# Fitting a minibinder to the helical face of an HPt domain

This site posed a problem of mixed chemistry. Its helices presented greasy side chains among charged groups and small polar residues, so a binder had to cover hydrocarbon while leaving nearby charges with either water or a partner. The target was an HPt domain-containing protein from Chromatiaceae, possibly represented by just one domain, and the binder was a 69-residue miniprotein.

Target sequence: MEETHPVIDDRTLAEIRDLMAEDFGDFIERFLVDAADLLDGADRALADGDARGVELSAHTLKSSAASVGARALSEAACDLEASGRSRELSGAGPLLAQTRAELERAGHAFAVQIERKPST

Starting binder sequence: SRLSRDDRNKYFLDFLGRADDEKDLPEEEQEREFEAFVEAQAGVEFSDEQREELREIFYKAIEHVRRIA

Backbone model:
């Protein structure tokens, strides 16, 4: 079986930190807000039976999460995307809930990494 | 004038979210995607300096996603 993925891919996140420099914290916060908005959109699409909307929202989240190193979140979004693409929405509710849980875990992990130094 | 920090962060994140679809396109098609993005920003007029800044982060996003692929 495939192993679970880490919440954060440290190498990828380090590259984003280097690219963003002093903007890093604000950039990650924008990602978290936009990710939550994408999942709210996927939730509305699911409630409407709109498999295409689920697929598109999940696709965008998968790509942006991978880009910032939120690897477990990206893999959860990949599974949600597949559900929308296949039009088999009966399992999409649990997958969406799993993706929200991974967003919460990513947010916590990012907060720890943004606190880059111990006191003193 | 240059893009604000907030705008740069917004656009770079947008470019990161689309770069996986664009990373393997020929350069001519990547450039067309960039130009289409600029045209699609309804009501926004970018200076030449801002457009070059956008182009720079557009291709940085593609390079980053290609590297982590």
């Amino acid at each position: 079986m495939e192993e679970t993925h880490p919440v954060i891919d440290d190498r990828t996140l380090a590259e984003i930190r280097d690219l963003m420099a002093e903007d890093f914290g604000d950039f990650i916060e924008r990602f978290l807000v936009d990710a939550a908005d994408l999942l709210d959109g996927a939730d509305r699409a699911l409630a409407d039976g709109d498999a295409r909307g689920v697929e598109l929202s999940a696709h965008t989240l998968k790509s942006s999460a991978a880009s910032v190193g939120a690897r477990a979140l990206s893999e959860a979004a990949c599974d949600l995307e597949a559900s929308g693409r296949s039009r088999e929405l009966s399992g999409a509710g649990p997958l969406l809930a799993q993706t929200r849980a991974e967003l919460e875990r990513a947010g916590h992990a990012f907060a720890v990494q943004i606190e880059r130094k111990p006191s003193t | 004038s240059r893009l604000s920090r907030d705008d740069r962060n917004k656009y770079f994140l947008d470019f990161l979210g689309r770069a996986d679809d664009e990373k393997d396109l020929p350069e001519e098609e990547q450039e067309r995607e960039f130009e289409a993005f600029v045209e699609a920003q309804a009501g926004v007029e970018f200076s030449d300096e801002q457009r070059e800044e956008l182009r720079e982060i557009f291709y940085k996003a593609i390079e980053h996603v290609r590297r982590i692929a």

All structures and binding effects described here came from computational models and are not experimental findings.

The binder began with helix 1 lying across target Met20, Phe27 and Phe31 and their charged neighbors, and helix 3 meeting target Thr12, Glu15, Ile16 and Ser67. Each variant was built on, and compared with, the best design so far, called the reference.

## F12L

F12L appeared detrimental to predicted binding. Binder Phe12, in helix 1, had rested against target Met20 and Phe27, and leucine touched the same residues. The contacts alone therefore did not explain the loss, and the mutation was dropped.

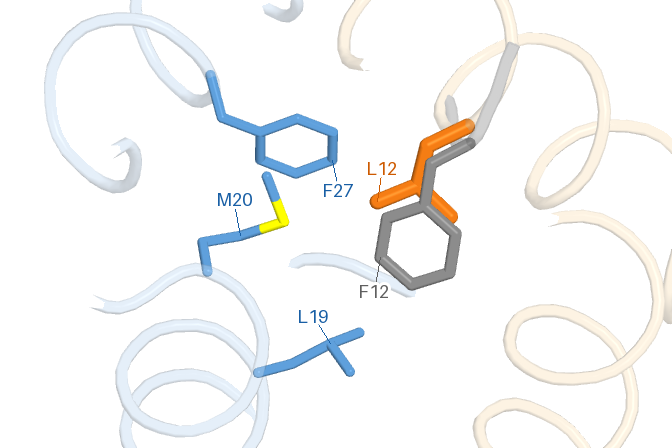
F12L beside target Leu19, Met20 and Phe27, with the old side chain in gray, the new one in orange and target residues in blue. Dashes in these pictures mark polar contacts in a single prediction; the description keeps to bonds found in a majority of the models.

## R67E

The R67E variant had a predicted affinity similar to that of the reference. Binder Arg67, in helix 3, had formed a salt bridge with target Glu15, whereas glutamate put two negative charges close together. Water screens exposed charges well, which may explain why the reversal mattered so little. Arg67 stayed.

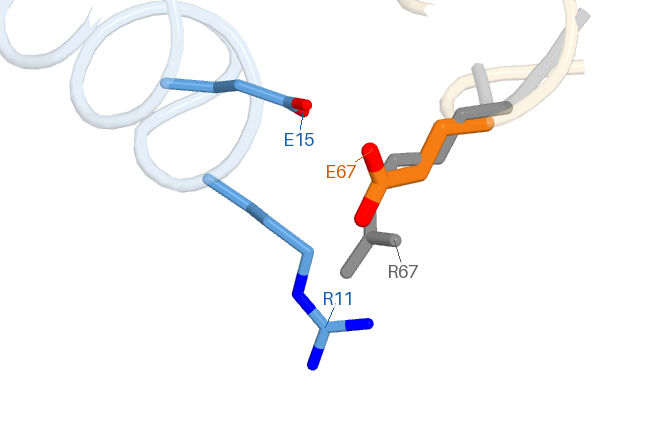
R67E with target Arg11 and Glu15.

## K10Y and H64T

Under K10Y and H64T, modelled binding was severely impaired. In binder helix 1, Tyr10 leaned on target Arg30 as lysine had. In helix 3, His64 had touched target Ile16 and Ser67 and hydrogen-bonded to the Ser67 backbone, but the shorter threonine met only target Leu19. Binder Leu13 also lost touch with target Asp34. Losing the histidine's interactions was a plausible cause, though neither mutation was tested alone. Both were discarded.

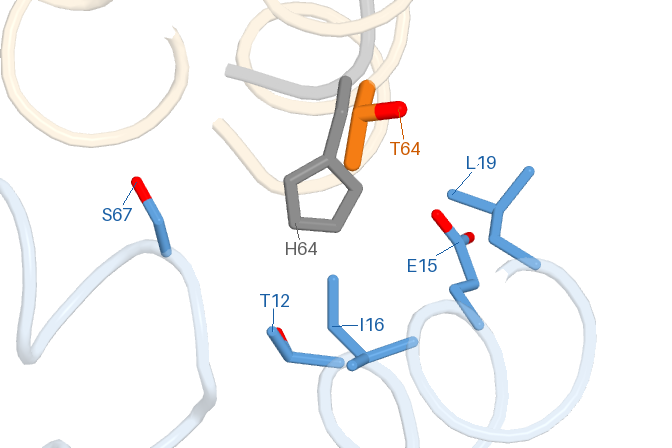
H64T among target Thr12, Glu15, Ile16, Leu19 and Ser67.

## R5E and D20E

R5E and D20E together had little effect on predicted binding. Binder Arg5, early in helix 1, had made salt bridges with target Asp23 and Asp26. Glutamate still lay against Asp23, now with an opposing acid's repulsion to bear. Farther along the helix, binder residue 20 only grazed target Ser63 before and after. These salt bridges also seemed dispensable, and the reference stood.

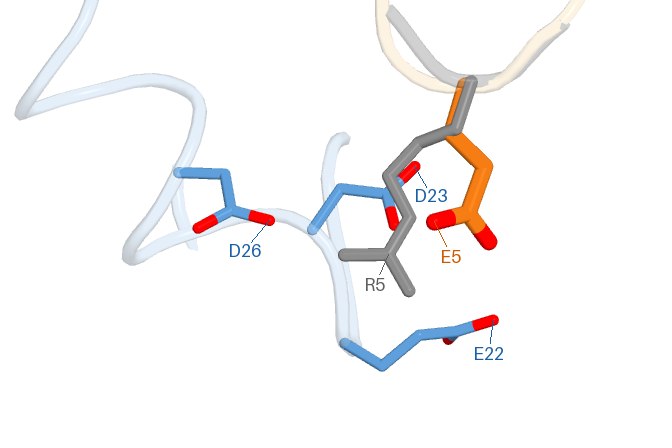
R5E near target Glu22, Asp23 and Asp26.

## R5N and L16R

After R5N and L16R, computed binding was far worse than that of the reference. Binder Arg5 had paired with the target's aspartates, while Leu16, in helix 1, had touched target Phe27 and Ser67 and made a backbone hydrogen bond with the latter. The variant could not be placed reliably, so its contacts were unknown. Since position 5 had tolerated glutamate, suspicion fell on a long, charged arginine beside Phe27. Neither mutation was kept.

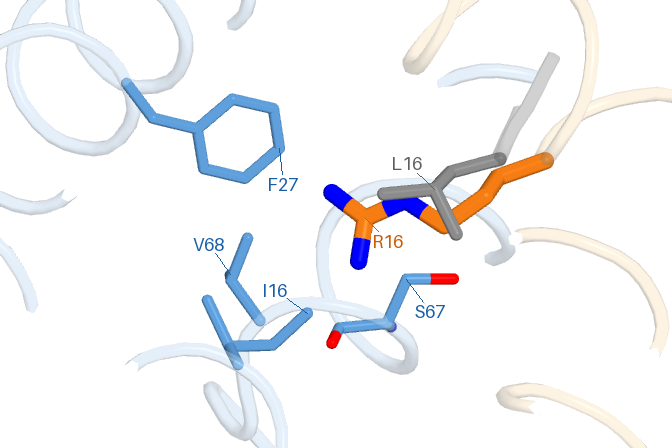
L16R with target Ile16, Phe27, Ser67 and Val68.

## N9W

With N9W, binding was expected to be much poorer. Binder Asn9, in helix 1, had touched only target Phe27, while tryptophan spread over Met20, Asp23, Asp26 and Phe27. Binder Asp6 gained a salt bridge with target Arg30, but Leu13 parted from target Asp34. The bulky ring may have shifted the helix, and wider contact did not mean a better fit. The variant was rejected.

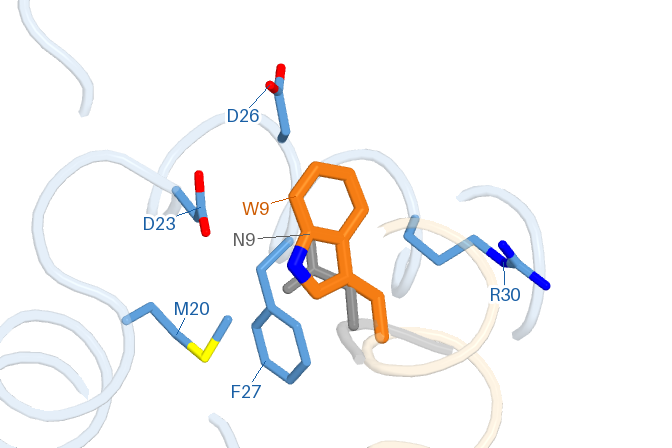
N9W amid target Met20, Asp23, Asp26, Phe27 and Arg30.

## L13I

L13I appeared inconsequential for predicted binding. Binder Leu13, in helix 1, had sat among target Phe27, Arg30, Phe31 and Asp34, and isoleucine kept all but Asp34. An equally large aliphatic side chain apparently served the target's aromatic rings about as well. The reference was unchanged.

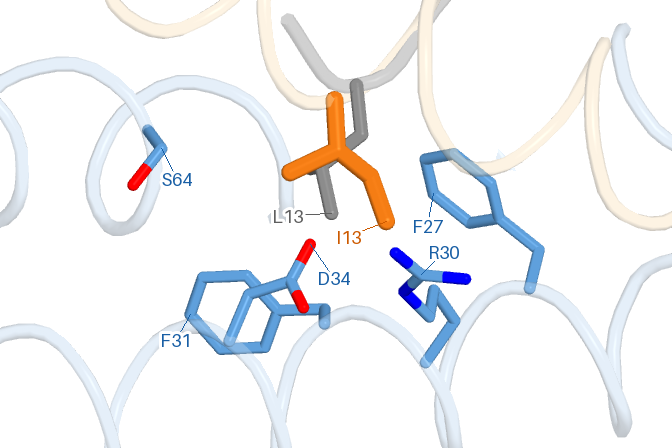
L13I facing target Phe27, Arg30, Phe31, Asp34 and Ser64.

## A42E

The modelled affinity of the A42E variant was close to that of the reference. Position 42 lay in a binder loop, where neither alanine nor glutamate made lasting contact with the target. The added charge presumably faced water, and it was not retained.

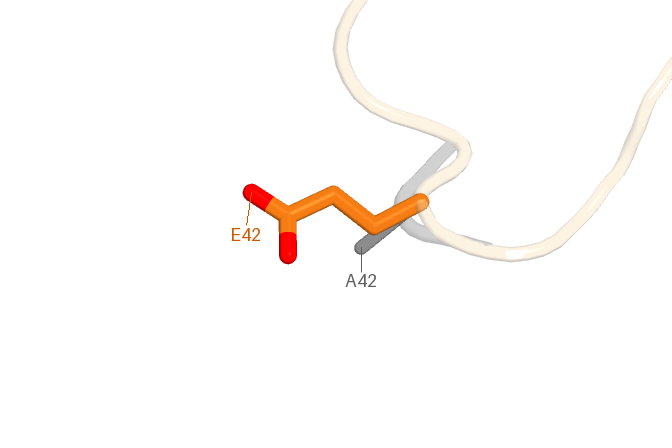
A42E, with no target residue near enough to be drawn.

## L13V

Predicted binding under L13V was improved. Like the leucine it replaced, binder Val13 touched target Phe27, Arg30, Phe31 and Asp34, so no new partner accounted for the gain. Valine is one carbon smaller than leucine or isoleucine, and may have let helix 1 settle more comfortably while still covering the rings. This variant became the reference.

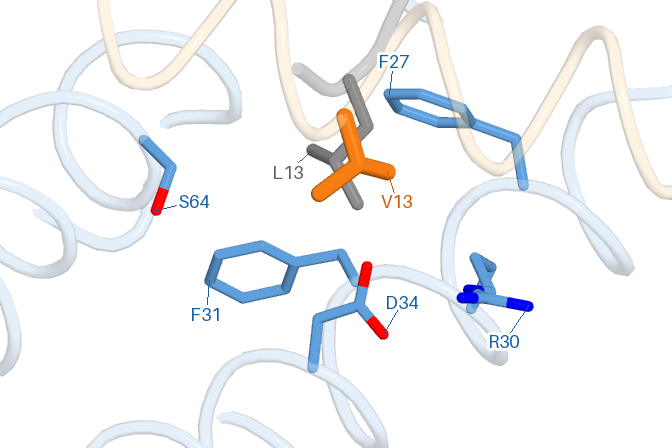
L13V facing target Phe27, Arg30, Phe31, Asp34 and Ser64.

## N9R and V13W

N9R and V13W greatly weakened predicted binding. Binder Asn9 and Val13, a helical turn apart, had both touched target Phe27, with valine also reaching Arg30, Phe31 and Asp34. No trustworthy arrangement emerged for the variant. Two large side chains may have crowded this face of helix 1, but their effects could not be separated. Both were dropped.

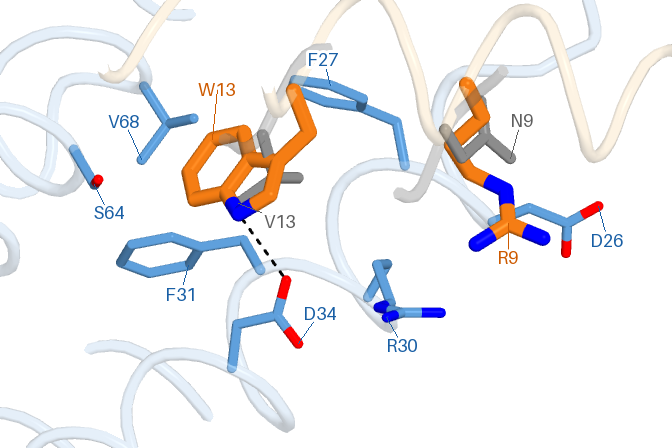
V13W and N9R with target Asp26, Phe27, Arg30, Phe31, Asp34, Ser64 and Val68.

## K10T and I68N

Modelled binding after K10T and I68N fell well below that of the reference. Binder Lys10 had lain against target Arg30, which threonine scarcely reached. In helix 3, Ile68 had touched target Thr12 and Ser67. Asparagine stayed against Thr12 and hydrogen-bonded to it and to target Glu15, but left Ser67. Binder Lys60 also lost its contact with target Leu19.

Exposed hydrogen bonds compete with water and may not have repaid the lost packing. Either mutation could have been responsible, and neither was kept.

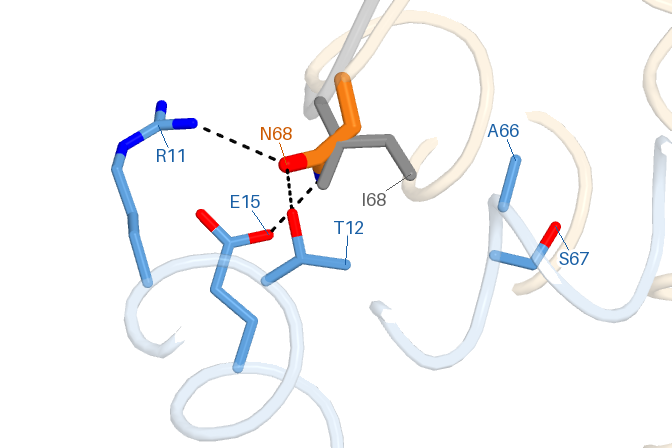
I68N near target Arg11, Thr12, Glu15, Ala66 and Ser67.

## A42E in the Val13 background

With A42E added to the current reference, binding was expected to be comparable. The binder's loop residue again stayed clear of the target. The salt bridge between binder Arg67 and target Glu15 disappeared, in keeping with its apparently minor role. Ala42 remained.

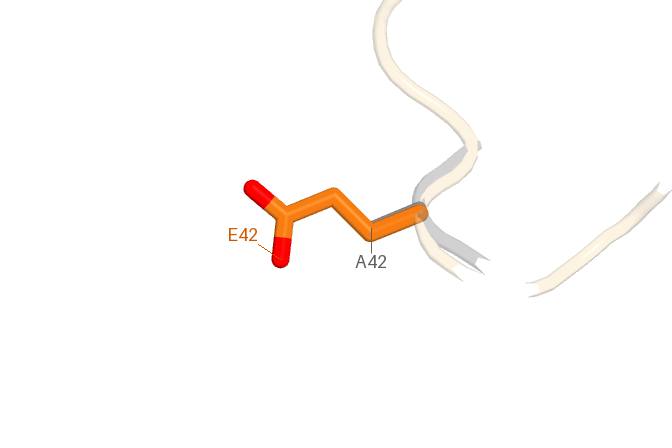
A42E, again with no target residue close enough to show.

## N9I and A69S

N9I and A69S together appeared beneficial to predicted binding. Where binder Asn9 had met only target Phe27, isoleucine also reached Asp23, Asp26 and Arg30. The binder's terminal residue 69 had no persistent target contact as alanine or serine. Binder Arg8 lost its salt bridge with target Asp23, and Lys60 left target Leu19.

Isoleucine could plausibly cover the ring and the carbon portions of the charged residues without tryptophan's bulk, although its contribution was not isolated. Both mutations entered the new reference.

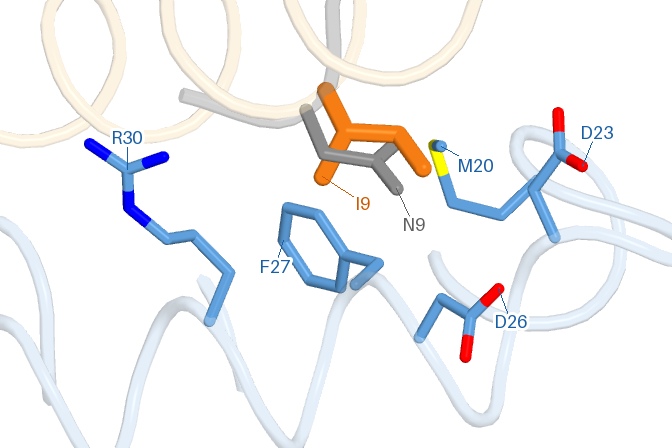
N9I amid target Met20, Asp23, Asp26, Phe27 and Arg30.

## F12L and L16S

The variant carrying F12L and L16S had lower predicted affinity than the reference. Binder Leu12 retained phenylalanine's contacts with target Met20 and Phe27. Binder Leu16 had pressed against target Phe27 and Ser67, whereas serine only brushed these and Ser63 and Ser64. Binder Lys60 returned to target Leu19. Because F12L had already been unfavorable alone, the loss could not be pinned on serine. Both were set aside.

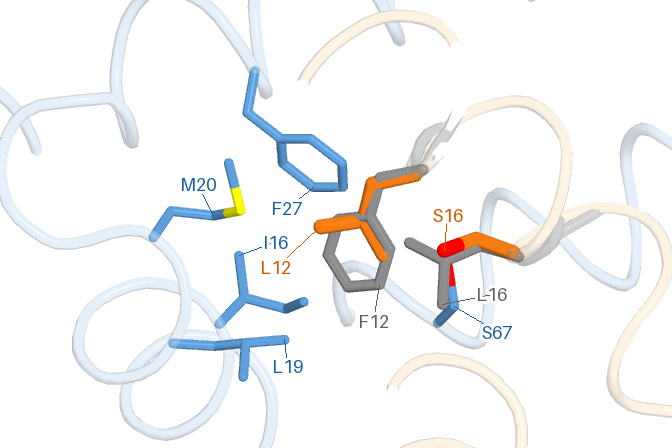
L16S and F12L beside target Ile16, Leu19, Met20, Phe27 and Ser67.

## L16T

Under L16T, computed binding was preserved. Binder Thr16 gave up leucine's contact with target Phe27, kept Ser67 and added Ser64. With both a methyl and a hydroxyl, threonine seemed a reasonable match for this boundary between an aromatic ring and serines. It offered no clear advantage, so Leu16 stayed.

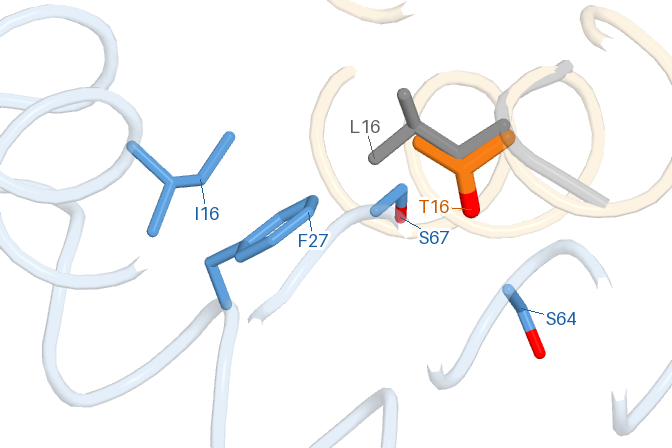
L16T with target Ile16, Phe27, Ser64 and Ser67.

## F46L and Q50E

F46L and Q50E made no appreciable difference to predicted binding. Binder position 46, in a loop, and position 50, in helix 3, did not consistently touch the target before or after, which probably explained the tolerance. Binder Lys60 regained contact with target Leu19 without evident benefit. The reference was retained.

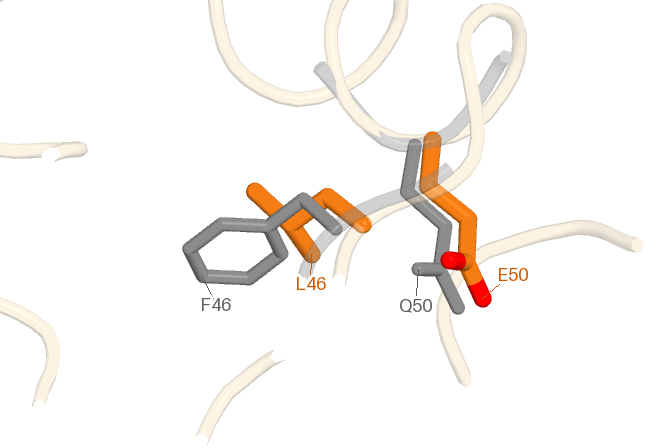
F46L and Q50E, with no target residue near enough to be drawn.

## F12A and L16H

After F12A and L16H, modelled binding was on par with that of the reference. Binder Ala12 kept phenylalanine's contact with target Phe27 but lost Met20, while His16 touched target Phe27 and Ser67 as leucine had. Binder Arg8 recovered its salt bridge with target Asp23, and binder Lys60 and His64 picked up target Leu19 and Glu15, respectively.

These adjustments, or the histidine ring, may have offset the smaller side chain. Phe12 was thus replaceable in this setting, but the pair was not adopted.

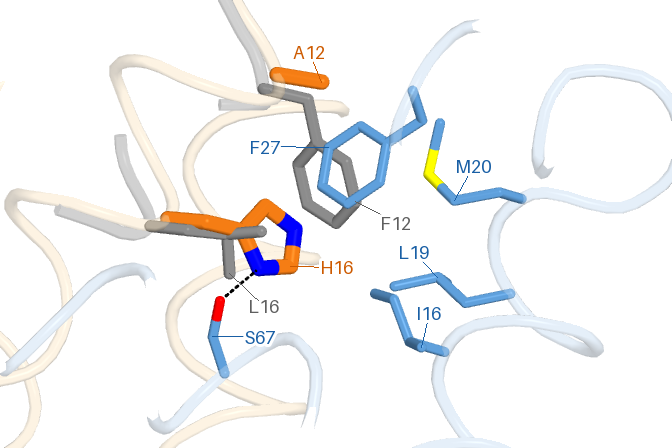
L16H and F12A beside target Ile16, Leu19, Met20, Phe27 and Ser67.

## G17D

With G17D, binding was expected to be far poorer. Binder Gly17, in helix 1, had skimmed target Thr60, Ser63 and Ser64. Aspartate pressed against Thr60, and binder Val13 lost target Phe31 and Asp34, although binder His64 gained target Glu15. A charged side chain in this close approach probably pushed the helix away from part of its seat. Gly17 stayed.

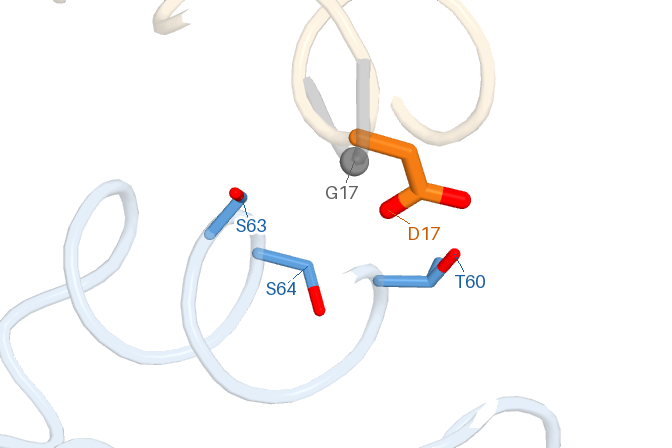
G17D opposite target Thr60, Ser63 and Ser64.

## V13Y

V13Y appeared strongly detrimental to predicted binding. Binder Tyr13 kept valine's contacts with target Phe27, Arg30, Phe31 and Asp34 and added Ser64. Binder Phe12 newly touched target Ile16 and Leu19, and binder Arg8 paired with target Asp23. Together with the other variants at position 13, this suggested limited room, with the ring accommodated only by an unfavorable shift. The mutation was rejected.

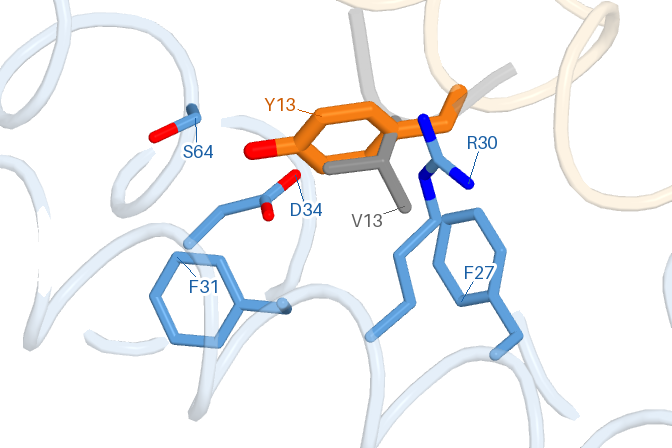
V13Y facing target Phe27, Arg30, Phe31, Asp34 and Ser64.

## The resulting design and the target's preferences

The best design carried N9I, L13V and A69S. It was predicted to bind better than the starting binder, with a confidently modelled interface.

Final binder sequence: SRLSRDDRIKYFVDFLGRADDEKDLPEEEQEREFEAFVEAQAGVEFSDEQREELREIFYKAIEHVRRIS

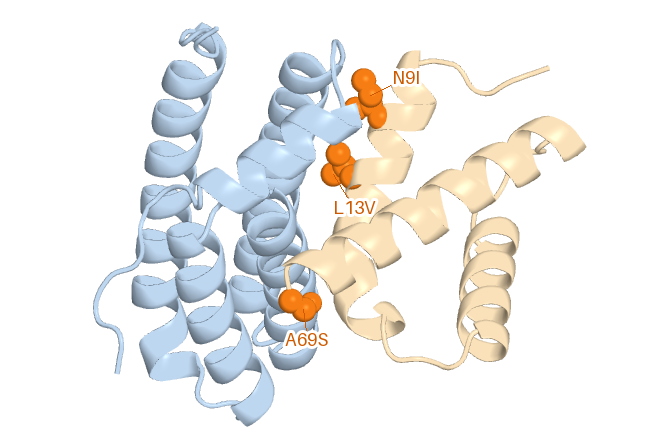
The whole final complex, with the target in pale blue, the binder in pale orange and side chains that differ from the start as orange spheres.

The predictions favored a close fit of binder helix 1 around target Phe27, carried by positions 9, 12, 13 and 16. Position 13 did best with compact, aliphatic valine, and the design with isoleucine at 9 was favored, though it also carried A69S. Phenylalanine outperformed leucine at 12, yet alanine was tolerated alongside His16. Position 16 accepted leucine or threonine, and glycine was preferred over aspartate at 17, opposite target Thr60, Ser63 and Ser64.

Binder Lys10, against target Arg30, and His64 and Ile68, near target Ser67, seemed worth preserving, although they were changed only in double mutants. The salt bridges of binder Arg5 and Arg67 mattered little in the models, as did the changes at 42, 46 and 50. The clearest things to avoid were large aromatic side chains at binder positions 9 and 13, aspartate at 17 and, less certainly, arginine at 16. In these predictions, the target rewarded side chains that fitted the available space more than those that simply touched more of it.